The site on the CRISPR-associated protein Cse2 from Enterobacterales poses a problem of mixed chemistry. Its helices expose leucines and aromatic rings among charged and polar groups, so a partner has to cover greasy surface without stranding the polar atoms nearby. The binder here is a 73-residue helical minibinder. All structures and binding effects below come from computation rather than measurement.

Target sequence: MNGELKIGQAIACAFKEGNQSEQAKARLRLLLACEDTEETCRILRPLLSLIQSRVKQSLDYAALLEDLFWFHENASSKKARWVQQFYHNPDEKNQGEA

Starting binder, the first lead: MSLEEDYEQLKDLIERLAELVVAWRRGGDPRDIEREFRRLLPQARAIMARLRRRLRRERRAERRERRRRRRAA

The two are predicted to dock like this:
Amino acid sequence: MNGELKIGQAIACAFKEGNQSEQAKARLRLLLACEDTEETCRILRPLLSLIQSRVKQSLDYAALLEDLFWFHENASSKKARWVQQFYHNPDEKNQGEA
Amino acid sequence: MSLEEDYEQLKDLIERLAELVVAWRRGGDPRDIEREFRRLLPQARAIMARLRRRLRRERRAERRERRRRRRAA
Repeated sequence: MNGELKIGQAIACAFKEGNQSEQAKARLRLLLACEDTEETCRILRPLLSLIQSRVKQSLDYAALLEDLFWFHENASSKKARWVQQFYHNPDEKNQGEA
Repeated sequence: MSLEEDYEQLKDLIERLAELVVAWRRGGDPRDIEREFRRLLPQARAIMARLRRRLRRERRAERRERRRRRRAA
């Protein structure tokens, strides 16, 4: 009954090693390299299919749509948030608090 | 079929959003563009709610099937 995953969390969850997975990191880097919404959506299509096939918890598509719609306004802020989501384990709340 | 359709509908909404952003960059009226975007959000939320229900049903069915197999063995 928890909320939906954010995109960064979902990418990590799609791989057994999570945020330590080199494949997961490579997928995140491709997403971060995008410079506009159209390119980002192209990179997202296969990534979303991968998440669909591997992750049982649903993704917060509404939050993703908002990030993409306003991407031009705050792209670097959005990307920073996606990186934070990727490295933040949703089940780990006491991860060194630093 | 229906689970796959939910996922495809969500990906279709992403593509429609990309089209809106392209229209915006080509000089489309920002008010019209934002109105269309705000129509997408309730659609996404409705599909997400439907998707969550179907995923829960599938997980329960898988657990019931595993229990039946263990009892039969």

## Step 1: R45Y

Introduced into the binder, R45Y gives a predicted affinity that is severely compromised. Binder R45, on helix 2, rests against target A62. With tyrosine there, no reliable bound structure emerges. A rigid ring may fit poorly where a flexible chain lay, but that is an inference.

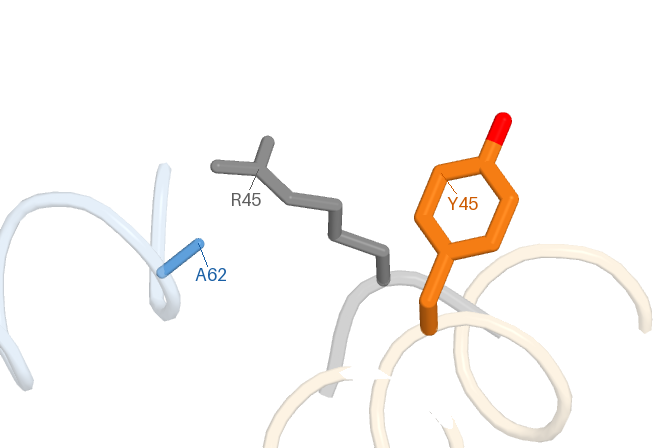
R45Y laid onto the earlier pose near target A62, with the old side chain gray, the new one orange and target residues blue. Here and below, any dashes link polar atoms that lie close in one sampled model; a bond that most other predictions lack is treated as absent in the text.

## Step 2: M48Y

For M48Y, the prediction is a steep regression from the current lead. Methionine on helix 2 fits against target E4, D60 and Y61, while the tyrosine variant cannot be placed with confidence. Methionine bends to follow an uneven surface, which a broad ring perhaps cannot do.

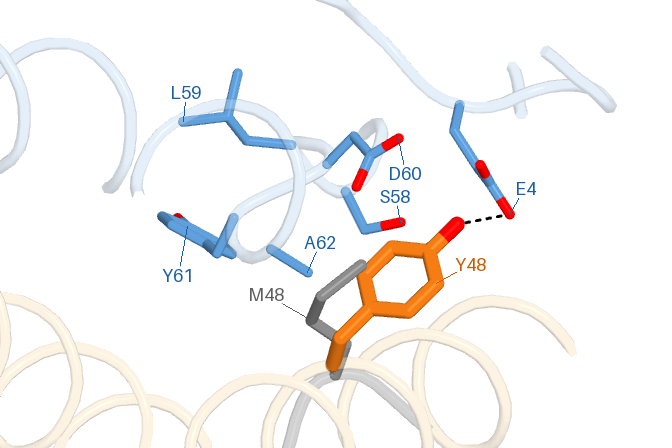
M48Y with target E4, S58, L59, D60, Y61 and A62.

## Step 3: A44I

According to the prediction, A44I makes the binder much worse at holding the target. This helix 2 alanine only grazes target L65, which might suggest room to spare. Yet isoleucine leaves the binding mode uncertain, possibly because its branched side chain needs more space than there is.

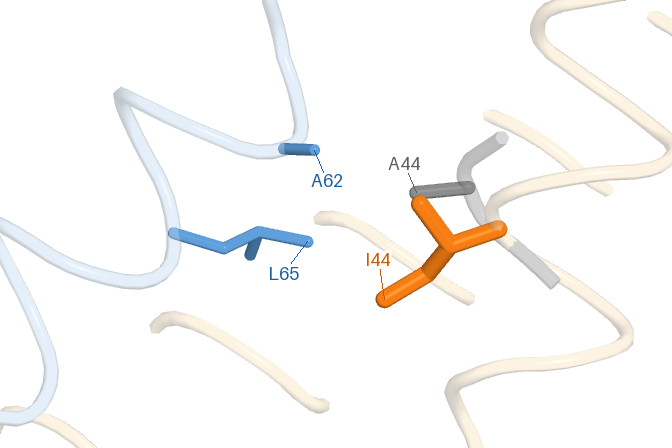
A44I laid onto the earlier pose, with target A62 and L65.

## Step 4: L13V

In this binder, L13V is a major setback for predicted binding. L13, on helix 1, just brushes target L65, and valine yields no trustworthy complex. So faint a contact does not explain the loss; leucine may instead help support the binder's own fold.

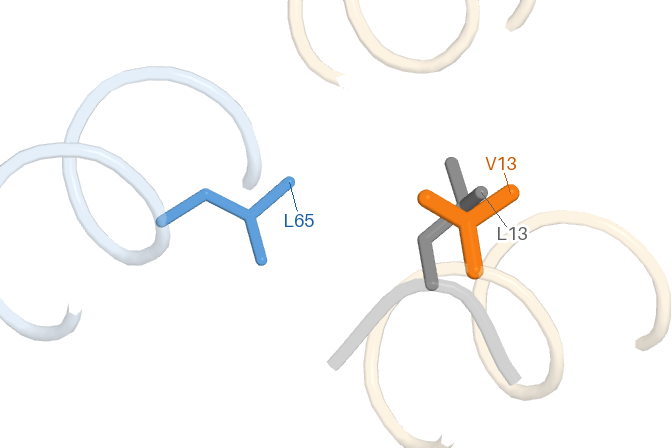
L13V beside target L65.

## Step 5: A18G

Once A18G is made, the binder is expected to grip the target more loosely than the current lead does. Alanine's methyl on helix 1 sits against target C41, whereas glycine only skims C41 and E38. Binder E8 and K11 gain contacts with target R45, apparently too little to compensate. Glycine also tends to destabilize helices, which may add to the cost.

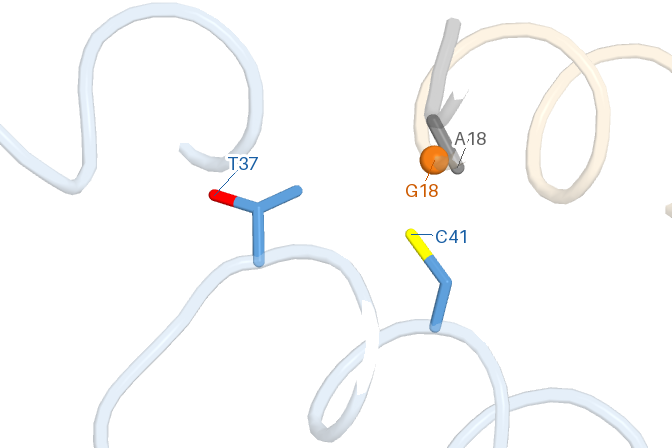
A18G with target T37 and C41.

## Step 6: V22I

If V22I goes ahead, the current lead remains the better binder in the model. Valine and isoleucine both lean on target E38 from helix 1, so the contacts do not account for the decline. The extra carbon finds no new partner.

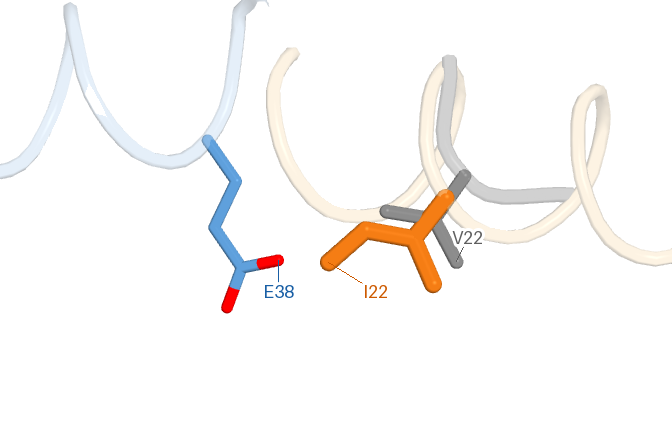
V22I beside target E38.

## Step 7: R52N

Introduced into the binder, R52N gives an improved predicted affinity. Arginine on helix 2 forms a salt bridge with target E4; asparagine instead hydrogen bonds to both E4 and S58. Binder M48 loses touch with E4, while binder E8 gains a salt bridge to target R45 and K11 settles against that same arginine. A short amide, able to donate and accept hydrogen bonds, seems to suit these polar loops. R52N is carried forward.

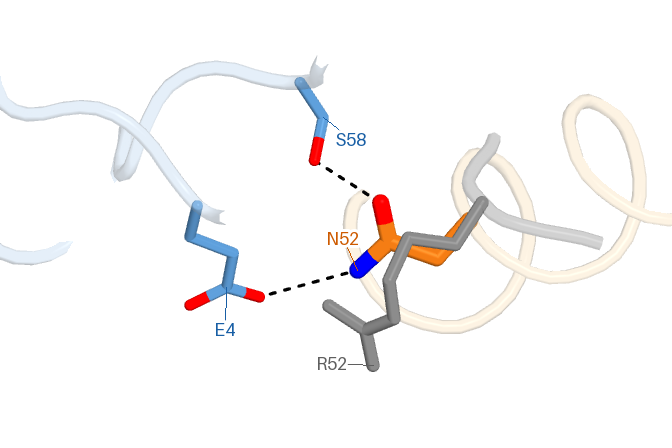
R52N with target E4 and S58.

## Step 8: I14F+R59T

For I14F+R59T, the model shows a sharp regression from the current lead. On helix 1, isoleucine meets target C41 and Y61; phenylalanine keeps C41, drops Y61 and reaches L48, L64, L65 and L68. On helix 2, threonine gives up arginine's marginal contact with target K56.

Binder L17 and L55 pick up target T37 and Q57, but K11 loses target L48 and S49, and the E8 salt bridge breaks. The ring may be shifting helix 1, although the two swaps cannot be judged separately here.

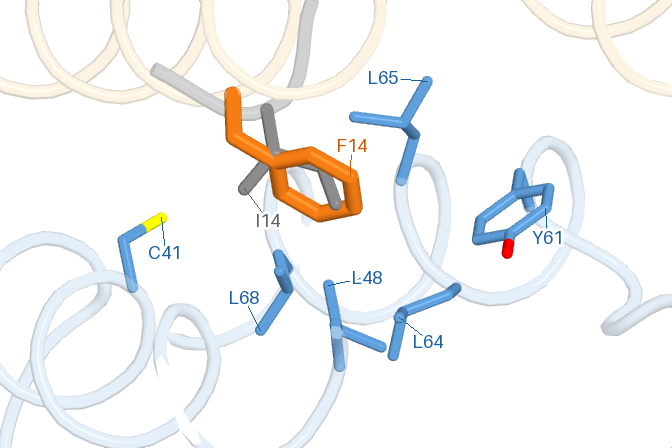
I14F with target C41, L48, Y61, L64, L65 and L68.

## Step 9: L17V

According to the prediction, L17V makes the binder better at holding the target. Valine keeps leucine's hydrophobic partners, target L65, L68 and F69, and binder I14, a turn away on helix 1, now reaches L68 too. The shorter side chain plausibly lets the helix nestle closer. L17V joins R52N in the current lead.

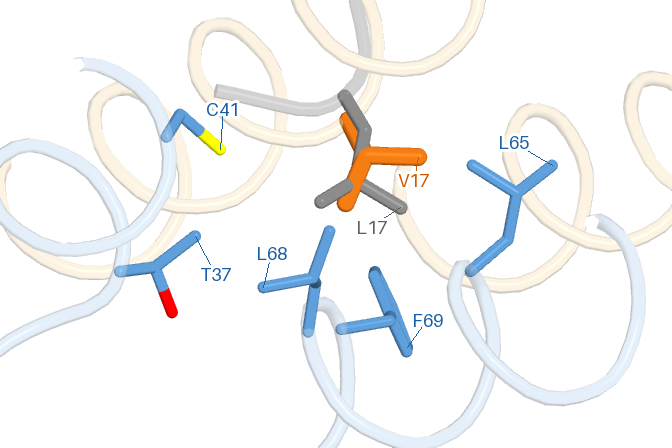
L17V with target T37, C41, L65, L68 and F69.

## Step 10: K11D+A73N

Together, K11D+A73N are an improvement for predicted binding. Lysine on helix 1 lies along target R45 and L48 and hydrogen bonds to S49 and Q52; aspartate merely grazes Q52. Position 73, at the binder's tail, makes no lasting contact before or after.

Binder L55 gains target Q57, but the E8 salt bridge disappears, as do the contacts of I14 with target L68 and A18 with target C41. These changes do not explain the gain. Replacing a positive charge with a negative one near target R45 could help, but neither swap is tested alone. Both are carried forward.

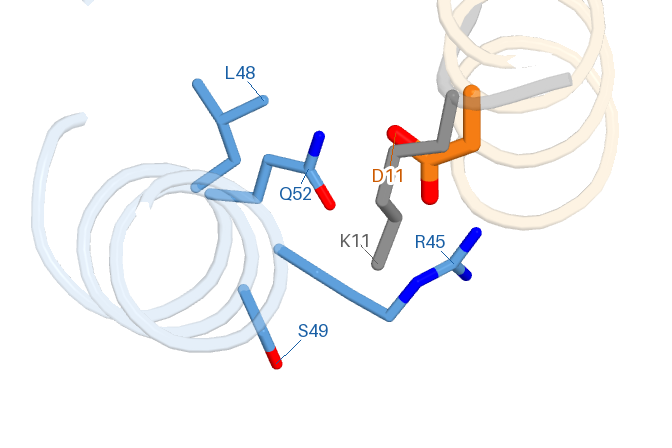
K11D with target R45, L48, S49 and Q52.

## Step 11: W24R

Once W24R is made, the binder is predicted to grip about as tightly as the current lead does. Tryptophan on helix 1 lies against target F69, W70 and H72. Arginine instead hydrogen bonds to H72 and the backbone of F69, and these polar contacts appear to offset the lost aromatic ones. The lead keeps W24.

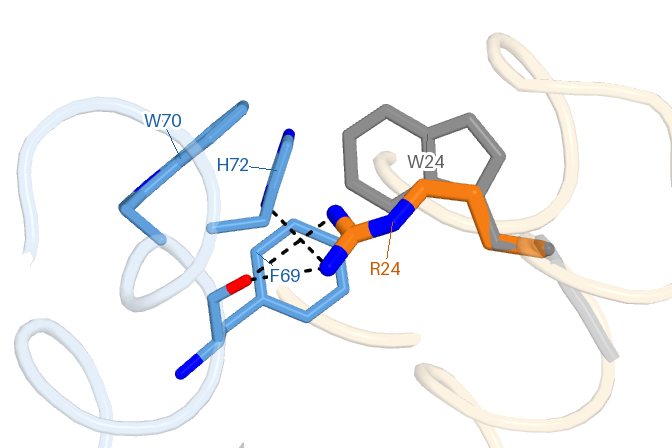
W24R with target F69, W70 and H72.

## Step 12: A49P

If A49P goes ahead, the current lead is matched in predicted binding. Neither residue at this helix 2 position holds a steady target contact. Elsewhere, binder D11 gains a hydrogen bond to target Q52, and E34 and L51 meet target F69 and S58. Proline usually disturbs a helix, but no net cost shows here. The swap is not kept.

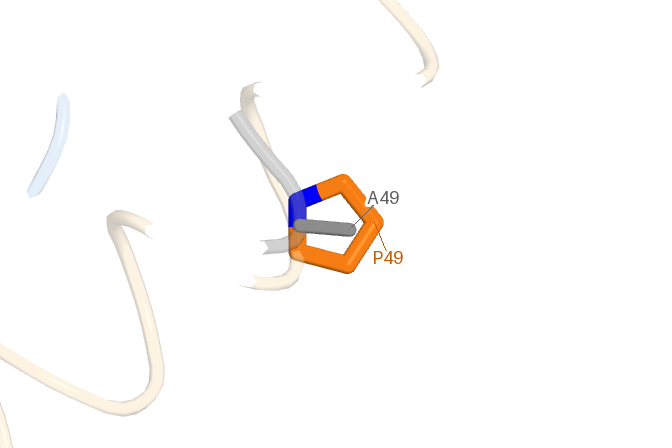
A49P, with no target residue close enough to draw.

## Step 13: I14Y

Introduced into the binder, I14Y gives a compromised predicted affinity. In the current lead, isoleucine touches target C41, Y61 and L65. Tyrosine loses C41, adds L64 and L68, and hydrogen bonds to the backbone of Y61. Binder A44 gains target A62, but R25 loses its salt bridge to target E38 and L41 parts from target L65. As with phenylalanine, the ring may win local contacts at the expense of the wider fit.

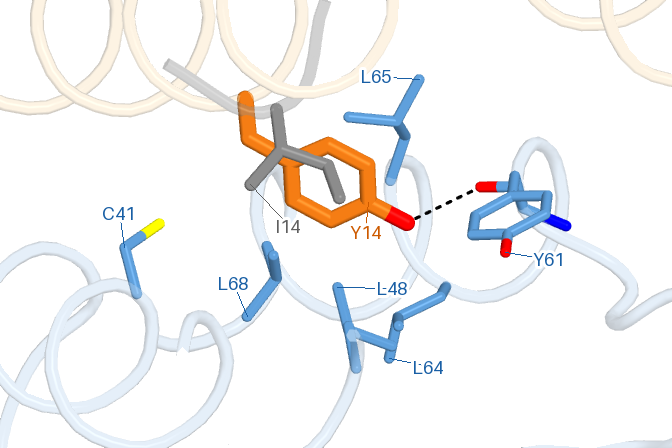
I14Y with target C41, L48, Y61, L64, L65 and L68.

## Step 14: F37L

For F37L, the computed result is a large regression from the current lead. Phenylalanine on helix 2 spans target L65, E66 and F69, and with leucine the model finds no dependable arrangement. Hydrophobicity alone seems insufficient; the ring's breadth and flat shape probably matter.

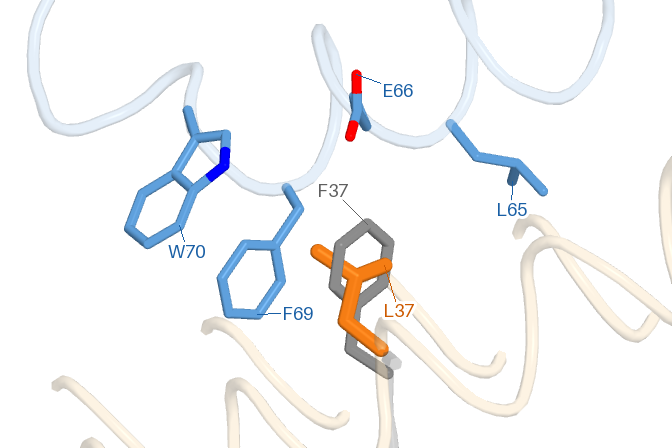
F37L with target L65, E66, F69 and W70.

## Step 15: F37P

According to the prediction, F37P makes the binder far worse at holding the target. The same ring over target L65, E66 and F69 is removed, and the complex again becomes uncertain. Proline may also distort helix 2, but the leucine result suggests that losing the ring is enough.

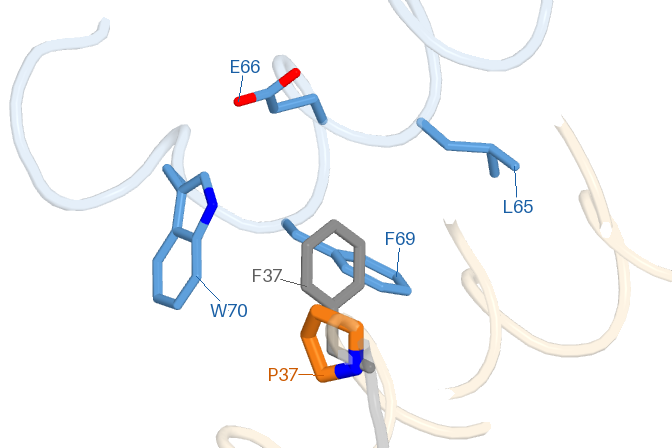
F37P with target L65, E66, F69 and W70.

## Step 16: R59I

In this binder, R59I is a neutral change for predicted binding. Arginine on helix 2 hydrogen bonds to the backbone of target K56, a residue that isoleucine only brushes. Binder L55 loses target Q57, while E34 gains target F69. This peripheral hydrogen bond looks dispensable, though the lead retains R59.

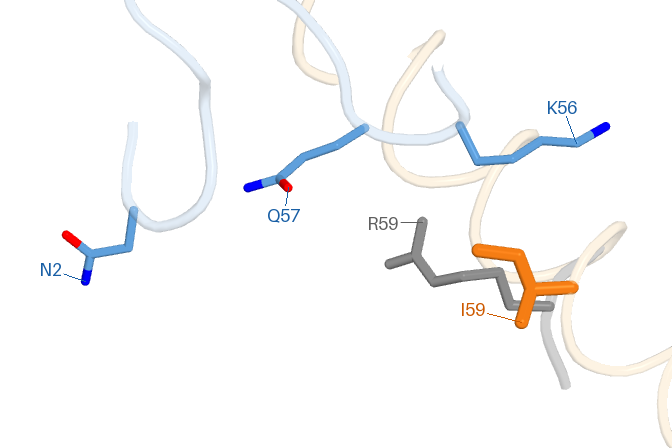
R59I with target N2, K56 and Q57.

## Step 17: Y7H

Once Y7H is made, the binder is expected to grip the target about as tightly as the current lead does. Both rings rest against target Q52 from early in helix 1, so the smaller one seems to provide enough surface. Y7 stays.

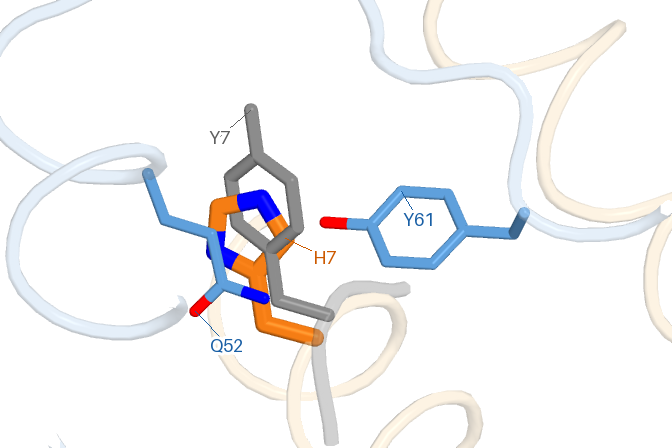
Y7H with target Q52 and Y61.

## The final design and its interface

The best design carries K11D+L17V+R52N+A73N. It is predicted to bind far better than the start, and its interface is modelled with confidence.

Final binder: MSLEEDYEQLDDLIERVAELVVAWRRGGDPRDIEREFRRLLPQARAIMARLNRRLRRERRAERRERRRRRRAN

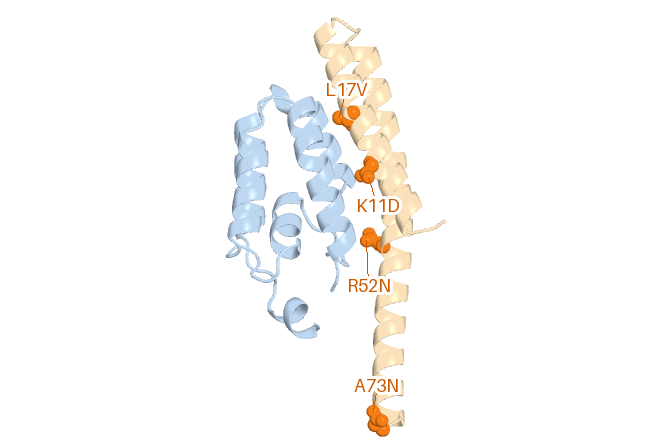
The final complex, target pale blue and binder pale orange, with side chains that differ from the start as orange spheres.

The predictions favor a closely fitted hydrophobic center over target Y61, L65, L68 and F69. Binder helix 1 supplies L10, V21 and, most tellingly, the compact branched side chains I14 and V17. Helix 2 supplies the ring of F37, flanked by I33 and L41, and the flexible M48 and R45.

Around that center, the predictions favor a short amide at binder position 52 for target E4 and S58, and the final model pairs binder E15 with target R45 and binder R25 with target E38. Aspartate at 11 is supported only in combination with A73N. Binder positions 7, 24, 49 and 59 tolerate the alternatives in steps 11, 12, 16 and 17.

In the binder, the predictions argue against rings at 14, 45 and 48, added bulk at 22 and 44, trimming L13 or A18, and giving up the ring at 37. Overall they favor side chains that fit the available space over those that simply touch more of the target.